Researcher: A tryptophan on a helix of the target, ribonuclease H, lies against a loop of this 63-residue minibinder.

Target: MESSPQVNLYIETTVHGPRQQGGRWMYLLEFVTRRGDPVTLWKVGDWEAEKENVLIMQALSTALDRLRLPCVINAHAGSSQIRSTIENGWLEEWQERGWKTAKGQDIKHKDLWQEIVLKMAPHLVFMRAGGHSYQLWMQEKLKKMVETPQETR

Starting binder: MTPEEKLKEIFKKYAKNLPQFILKNIKNVDADYIEELIEDLQIFYGIDEDFIKELEELKKELE

Modelled complex:
């Protein structure tokens, strides 16, 4: 009986830094089949006026909808804040405290985090730092989506 | 074309210019290979139906 499938998840955005800007997210999921063939599924999100971390969270939530089975997920999200939040047990602490700050206010982006927690629950998620093999391709794909996609004539 | 070349062409059509190093080692393609590939794709929702259709057609050619 084999353990859960291993899947790589890569997230890129056109928005960088903490300020709200116009941009898009992209995810790419990769599964290497039993015969060694890499199979990918990717999607580029709609343009939104948002902060980088919100775009990353939206991409993560959307990518998780594509998985039919519980998986071991190696995720390259590109945000140290998102990675630290997941790795350091902050989501579990927020759940225990009713998704409230120390001053009794809702945790920022509570609804989106709750969605992510629910979708991650069947999986084992490892957050990874650093670059990856698809990074340049994904960045070029995102760049083309900002430019006119049809170079007619 | 060999079965391996046909399968690589199907991947290229649906992978849309992904890095080519991921396709270097496709070997020993037969109908069982394609069937296993289709089964493995079941971990995902939202696989392009035309990709699956072309894989099924190749499988039939090899049977």
């Amino acid at each position: 009986m084999e353990s859960s499938p291993q899947v790589n998840l890569y997230i890129e955005t056109t928005v960088h830094g903490p300020r709200q800007q116009g941009g898009r997210w992209m995810y790419l999921l990769e599964f290497v089949t039993r015969r060694g063939d890499p199979v990918t599924l990717w999607k580029v999100g709609d343009w939104e006026a948002e902060k980088e971390n919100v775009l990353i969270m939206q991409a993560l939530s959307t990518a998780l909808d594509r998985l039919r089975l519980p998986c071991v997920i190696n995720a390259h999200a590109g945000s140290s804040q998102i990675r630290s939040t997941i790795e350091n047990g902050w989501l579990e602490e927020w759940q225990e405290r009713g998704w409230k700050t120390a001053k009794g206010q809702d945790i920022k982006h509570k609804d989106l985090w709750q969605e992510i927690v629910l979708k991650m629950a069947p999986h084992l998620v490892f957050m990874r730092a650093g670059g990856h093999s698809y990074q340049l391709w994904m960045q070029e794909k995102l760049k083309k989506m900002v430019e006119t996609p049809q170079e007619t004539r | 074309m060999t079965p391996e070349e046909k399968l690589k062409e199907i991947f290229k059509k649906y992978a849309k210019n992904l890095p080519q190093f991921i396709l270097k080692n496709i070997k020993n393609v037969d109908a069982d290979y394609i069937e296993e590939l289709i089964e493995d794709l079941q971990i995902f929702y939202g696989i392009d139906e035309d990709f699956i259709k072309e894989l099924e057609e190749l499988k039939k050619e090899l049977e």

Where else do they meet?

Modeller: Besides that residue, W137, the binder reaches the target's strands around F31 and V39, and its R66 to R68 stretch. All structures and binding effects here come from computation, with nothing measured. Each design is compared with the baseline, the best so far.

Researcher: Do the binder substitutions N17→Y, L18→Q and Q42→G improve or worsen binding?

Modeller: They are predicted to improve it, and become the baseline. Loop residue 17 trades a backbone hydrogen bond to target W137 for one to T40, and leans on target L41. Q18 gives up leucine's contacts with target T40, Y134 and W137 and bonds to the backbone of P38, while binder F21 takes up those aromatics. G42 keeps its backbone bond to target R68. The loop seems better matched to the strand, though no substitution can claim sole credit.

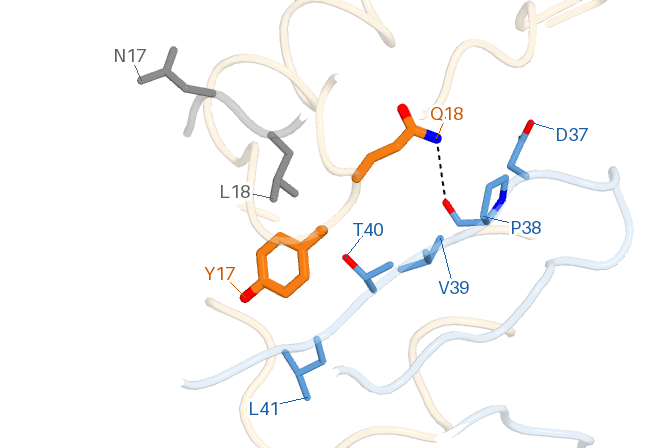
L18→Q and N17→Y near target P38, T40 and L41, with the old binder laid onto the new pose, old side chains gray, new ones orange and target residues blue. In every panel, a dashed line is a polar contact in that particular model; only those that persist from model to model count as bonds in the text.

Researcher: After K16→Q, N28→G and L37→H, does the binder attach better?

Modeller: Yes, it is predicted to, and all three carry forward. Q16 now pairs backbone to backbone with target W42, and binder A15 also bonds to that residue. In the third helix, H37 rests on target V39, which leucine only grazed. Position 28 stays peripheral. Either closer fit could contribute.

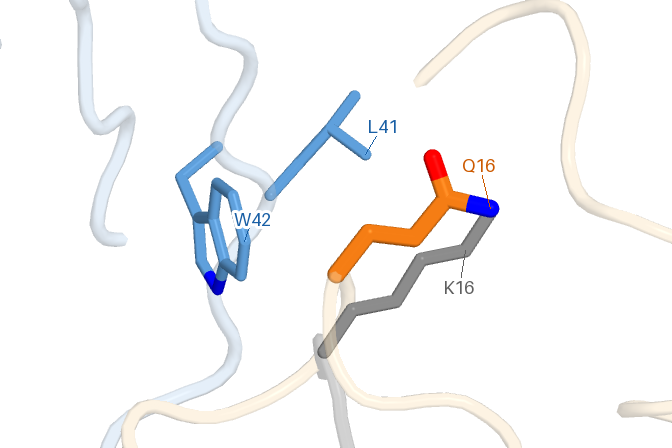
K16→Q beside target L41 and W42.

Researcher: After Y17→L, E36→H and D40→E, how well does it bind?

Modeller: Probably far less well, so the baseline stays. H36 still touches target R35, but a mostly neutral histidine cannot replace glutamate's salt bridge. E40 loses contact with target V39, while L17 keeps tyrosine's partners. The lost charge pair is one plausible cause.

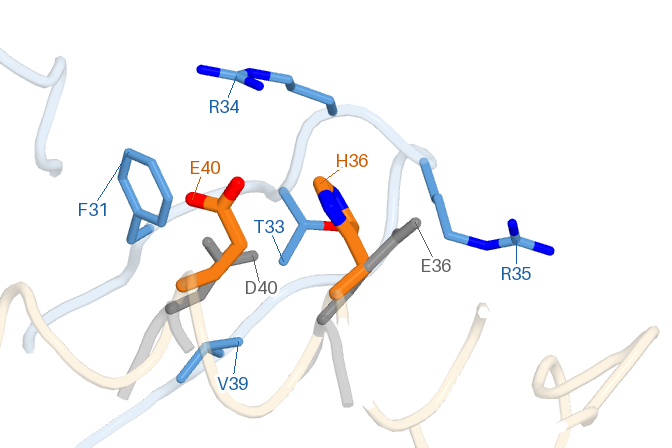
D40→E and E36→H near target F31, T33, R35 and V39.

Researcher: Suppose F21→K were present. Would this be a poorer binder?

Modeller: Yes, a far poorer one in the predictions. In the second helix, F21 nestles against target Y134 and W137. Lysine keeps Y134 and bonds to the backbone of target S133, but loses W137, and binder P19 loses some packing too. This lone substitution suggests that the aromatic patch prefers a broad nonpolar partner.

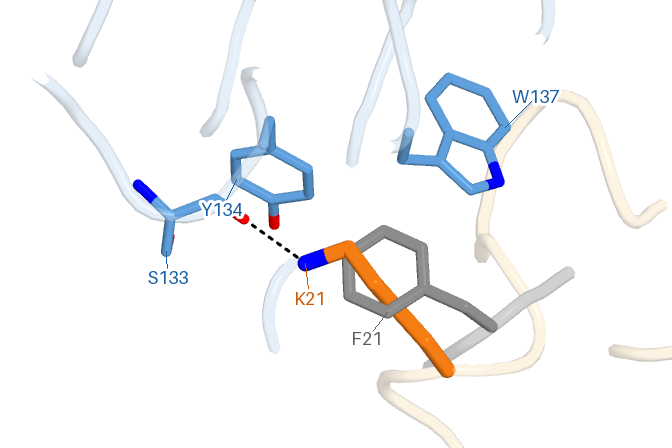
F21→K beside target S133, Y134 and W137.

Researcher: In which direction do Q16→V, E36→K and I47→Y push binding?

Modeller: Sharply downward, as modelled. K36 puts a positive charge where glutamate paired with target R35, and finds no lasting partner. V16 still bonds to target W42, but no longer backbone to backbone. Loop residue Y47 gains contacts with target T40 and L41, which apparently cannot compensate.

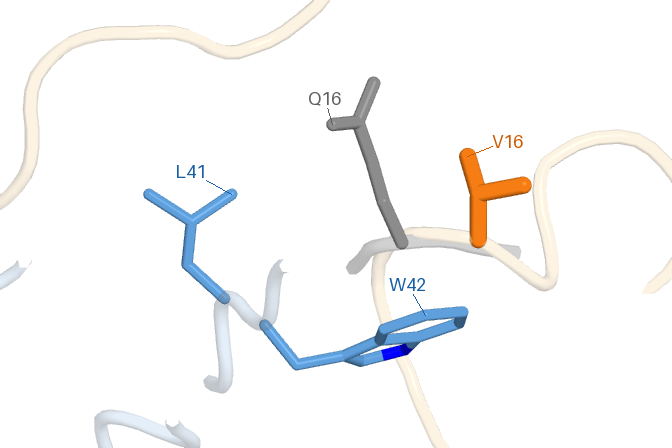
Q16→V beside target L41 and W42.

Researcher: Is binding worse or better with P19→G, F44→L and I47→K?

Modeller: Predicted to be worse, and the pose shifts. Proline fits against target L28, T40, W42, Y134 and W137; glycine holds none of them, and binder residues 15 to 17 lose backbone bonds. L44 keeps most of phenylalanine's hydrophobic partners but loses target L67, and K47 reaches target D65, R66 and R68. Removing the rigid proline may loosen the loop.

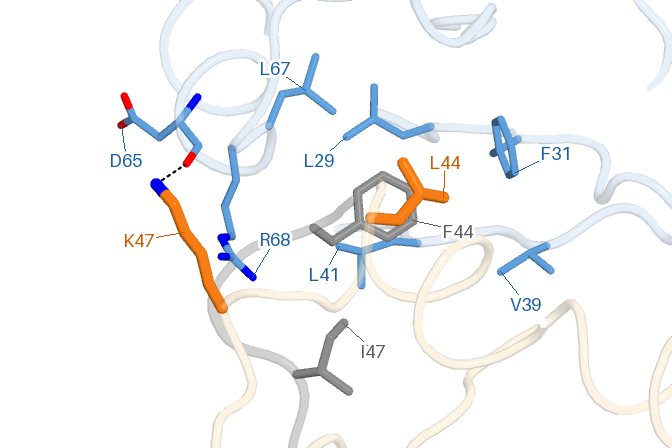
F44→L and I47→K near target L29, F31, V39, L41, D65, L67 and R68.

Researcher: Do A15→Y, I43→F and Y45→W improve or worsen binding?

Modeller: They worsen it greatly, by prediction. Y15 loses alanine's backbone bond to target W42. At the end of the third helix, F43 keeps isoleucine's contacts and adds target L69. In the following loop, W45 holds target R66 but loses L67 and R68. The larger rings may fit poorly, though which matters most is unclear.

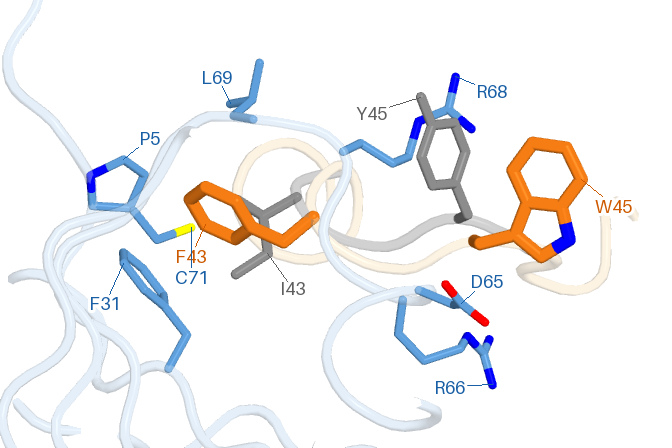
I43→F and Y45→W near target P5, F31, R66, R68 and L69.

Researcher: With F21→I, D32→E and E36→L, does the binder attach better?

Modeller: No, it is expected to attach far less well, and no reliable pose emerges, so the new contacts are unknown. The design removes both the ring facing target Y134 and W137 and the charge facing target R35. D32 was only marginally involved.

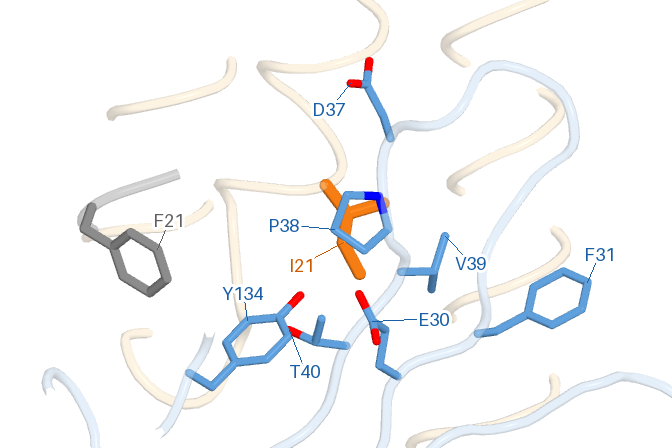
F21→I near target P38, T40 and Y134, with the variant laid onto the earlier design's pose.

Researcher: How well does it bind after E36→Y, H37→N and F44→E?

Modeller: Probably much less well, and its placement is too uncertain to read. Besides removing the salt bridge and changing the partner of target V39, it puts a carboxylate where F44 lay among target L29, V39, L41 and L67. Burying a charge there would likely be costly.

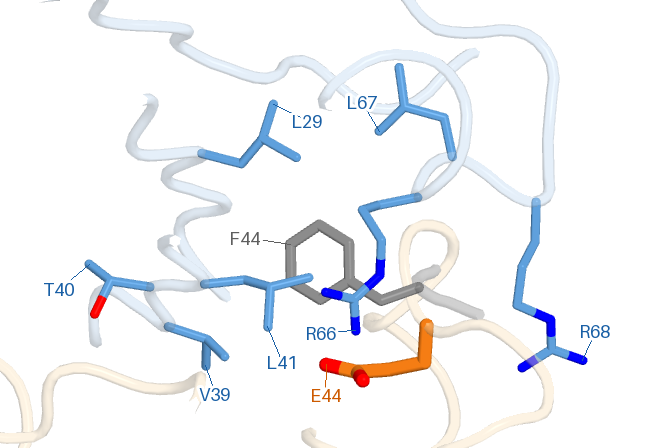
F44→E near target L29, V39, L41 and L67.

Researcher: Would Q18→Y make it a poorer binder?

Modeller: No, it is predicted to be about as good, and the baseline keeps Q18. Tyrosine exchanges hydrogen bonds to target P38 and T40 for contact with V39, while the neighboring loop backbone rearranges its bonds to target T40 and W42. Glutamine's own bonds appear replaceable.

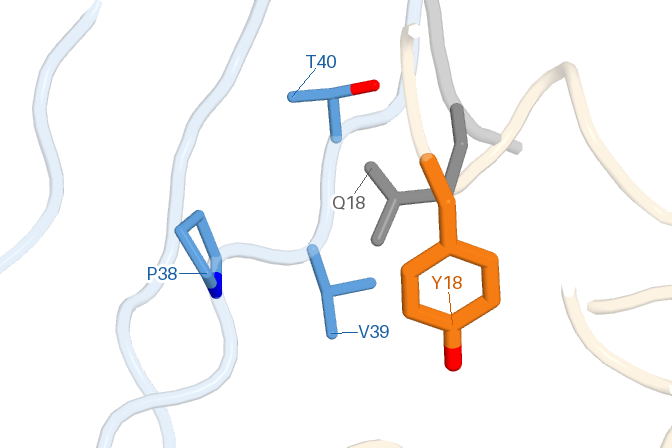
Q18→Y beside target P38, V39 and T40.

Researcher: Which way does D40→G push binding?

Modeller: Upward in the predictions, making a new baseline. In the third helix, aspartate pressed against target F31, T33 and V39; glycine only brushes F31 and V39, and binder Y33 loses its hydrogen bond to target D37. The contacts show no gain, but removing a charge from a largely nonpolar surface may spare the cost of stripping away its water.

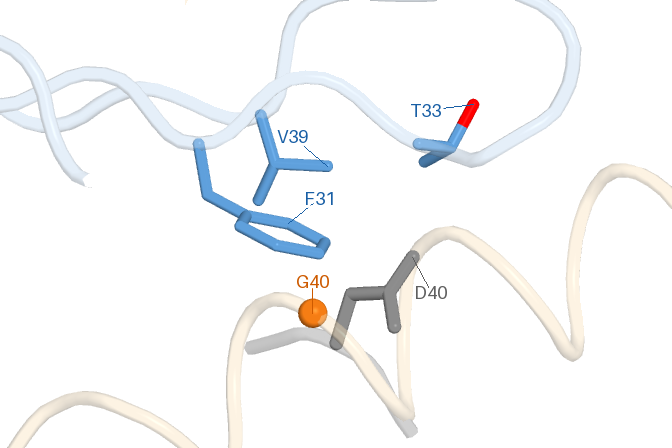
D40→G beside target F31, T33 and V39.

Researcher: Is binding worse or better with A15→P, H37→F and I47→A?

Modeller: Much worse, as computed. P15 keeps the backbone bond to target W42, F37 still meets target V39, and A47 loses only faint contacts with target L41 and R66. Binder D30 even gains a salt bridge to target R35. The contacts do not explain this drop.

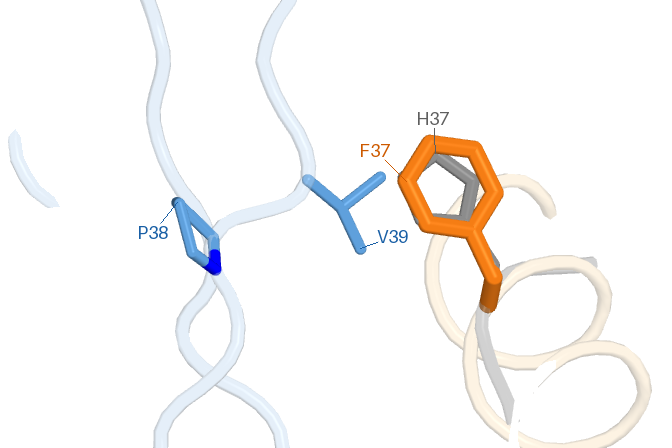
H37→F beside target P38 and V39.

Researcher: Do Q18→R, G28→K and I43→V improve or worsen it?

Modeller: Neither; the prediction looks neutral, so they are not kept. R18 retains the bond to target P38 and trades the one to T40 for a salt bridge with target D37. K28 makes no lasting contact. V43 preserves isoleucine's contacts with target P5, F31 and L69 and its backbone bond to R68, so a smaller branched side chain seems adequate.

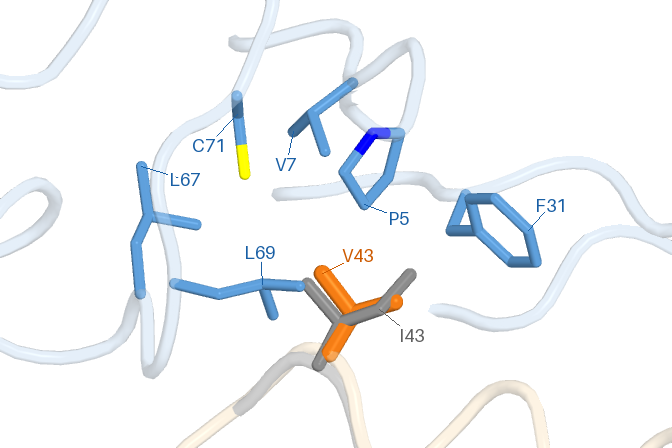
I43→V near target P5, F31 and L69.

Researcher: After A15→M, P19→I and Y45→S, does it attach better?

Modeller: No, far less well according to the model. M15 keeps its backbone bond, but I19 loses target T40 and lacks the ring that constrains the loop. S45 retains the backbone bonds to target R66 and adds a bond to D65, yet loses L67 and R68, as tryptophan did. Tyrosine's fit may matter more than an extra hydrogen bond.

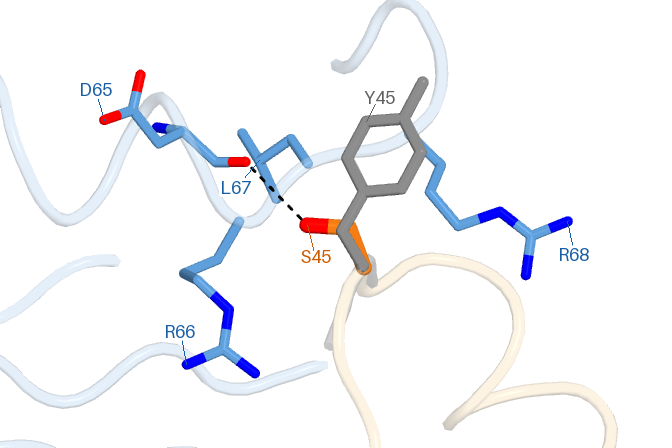
Y45→S beside target D65, R66, L67 and R68.

Researcher: How well does it bind after A15→P alone?

Modeller: Probably about as well as before, and A15 stays. The bond to target W42 survives, presumably through the carbonyl, since proline has no backbone NH. That points to H37→F, I47→A or the combination of substitutions as the trouble in the earlier design containing P15.

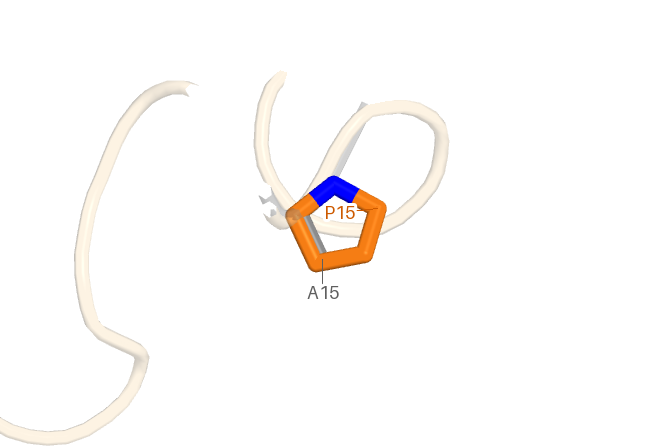
A15→P, with no target residue close enough to be drawn.

Researcher: Suppose Y17→T, Q20→M and I47→L were present. Would binding be poorer?

Modeller: Yes, poorer in the predictions. T17 keeps the backbone bond to target T40 but no longer covers target L41, which L47 now contacts. Binder G46 loses its bond to target R66, and position 20 still only skims target W137. Either loss could contribute.

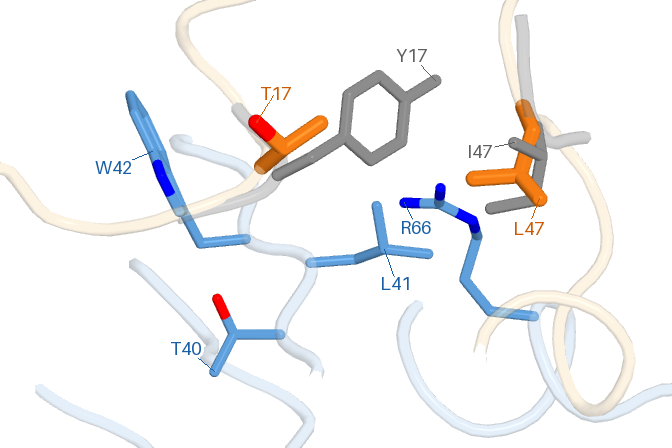
Y17→T and I47→L near target T40, L41, W42 and R66.

Researcher: In which direction do Y33→N, H37→W and G42→L push binding?

Modeller: Steeply downward, by prediction. N33 swaps tyrosine's packing against target D37 for a hydrogen bond, and W37 spreads across target D37 and V39. L42 loses glycine's backbone bond to target R68. The E36 salt bridge to target R35 also goes, though binder D30 forms one instead. Added bulk may disturb how the third helix sits.

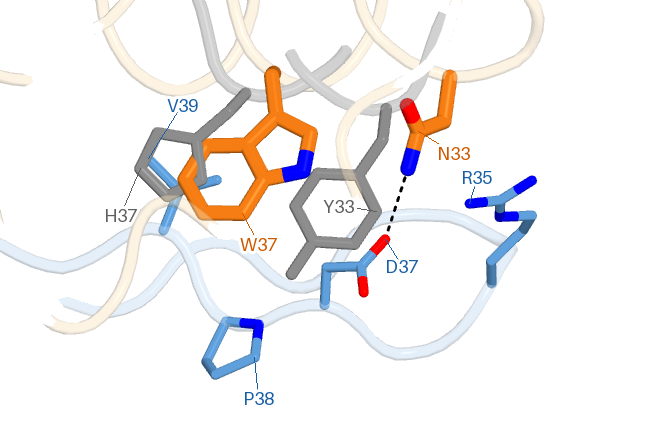
H37→W and Y33→N near target R35, D37, P38 and V39.

Researcher: Which design is best overall?

Modeller: The one carrying K16→Q, N17→Y, L18→Q, N28→G, L37→H, D40→G and Q42→G. It is predicted to bind far better than the start, with a confidently modelled interface.

Final binder: MTPEEKLKEIFKKYAQYQPQFILKNIKGVDADYIEEHIEGLGIFYGIDEDFIKELEELKKELE

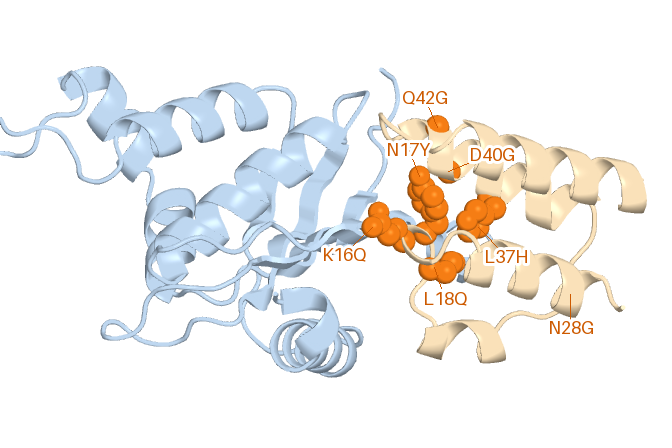
The whole final complex, with the target pale blue, the binder pale orange and side chains that differ from the start as orange spheres.

Researcher: What does this target want from a binder?

Modeller: The predictions favor a loop at binder positions 15 to 18 that hydrogen-bonds along the target's P38 to W42 strand, with Y17 over target L41, followed by a rigid P19 and an aromatic F21 against target Y134 and W137. They favor a branched hydrophobic residue at binder 43 beside target F31, phenylalanine at 44 among target L29, L41 and L67, and tyrosine at 45 along target R66 to R68. In the third helix, they favor an acid at 36 facing target R35, histidine at 37 over target V39, and glycine at 40 and 42. Binder positions 15 and 18 allow some variety.

They disfavor lysine at binder 21 and aspartate at 40, both tested alone. Less certainly, because those substitutions came in groups, they argue against a charge at 44, removing the acid at 36, replacing P19 or Y45, and adding bulk at 37 or 42.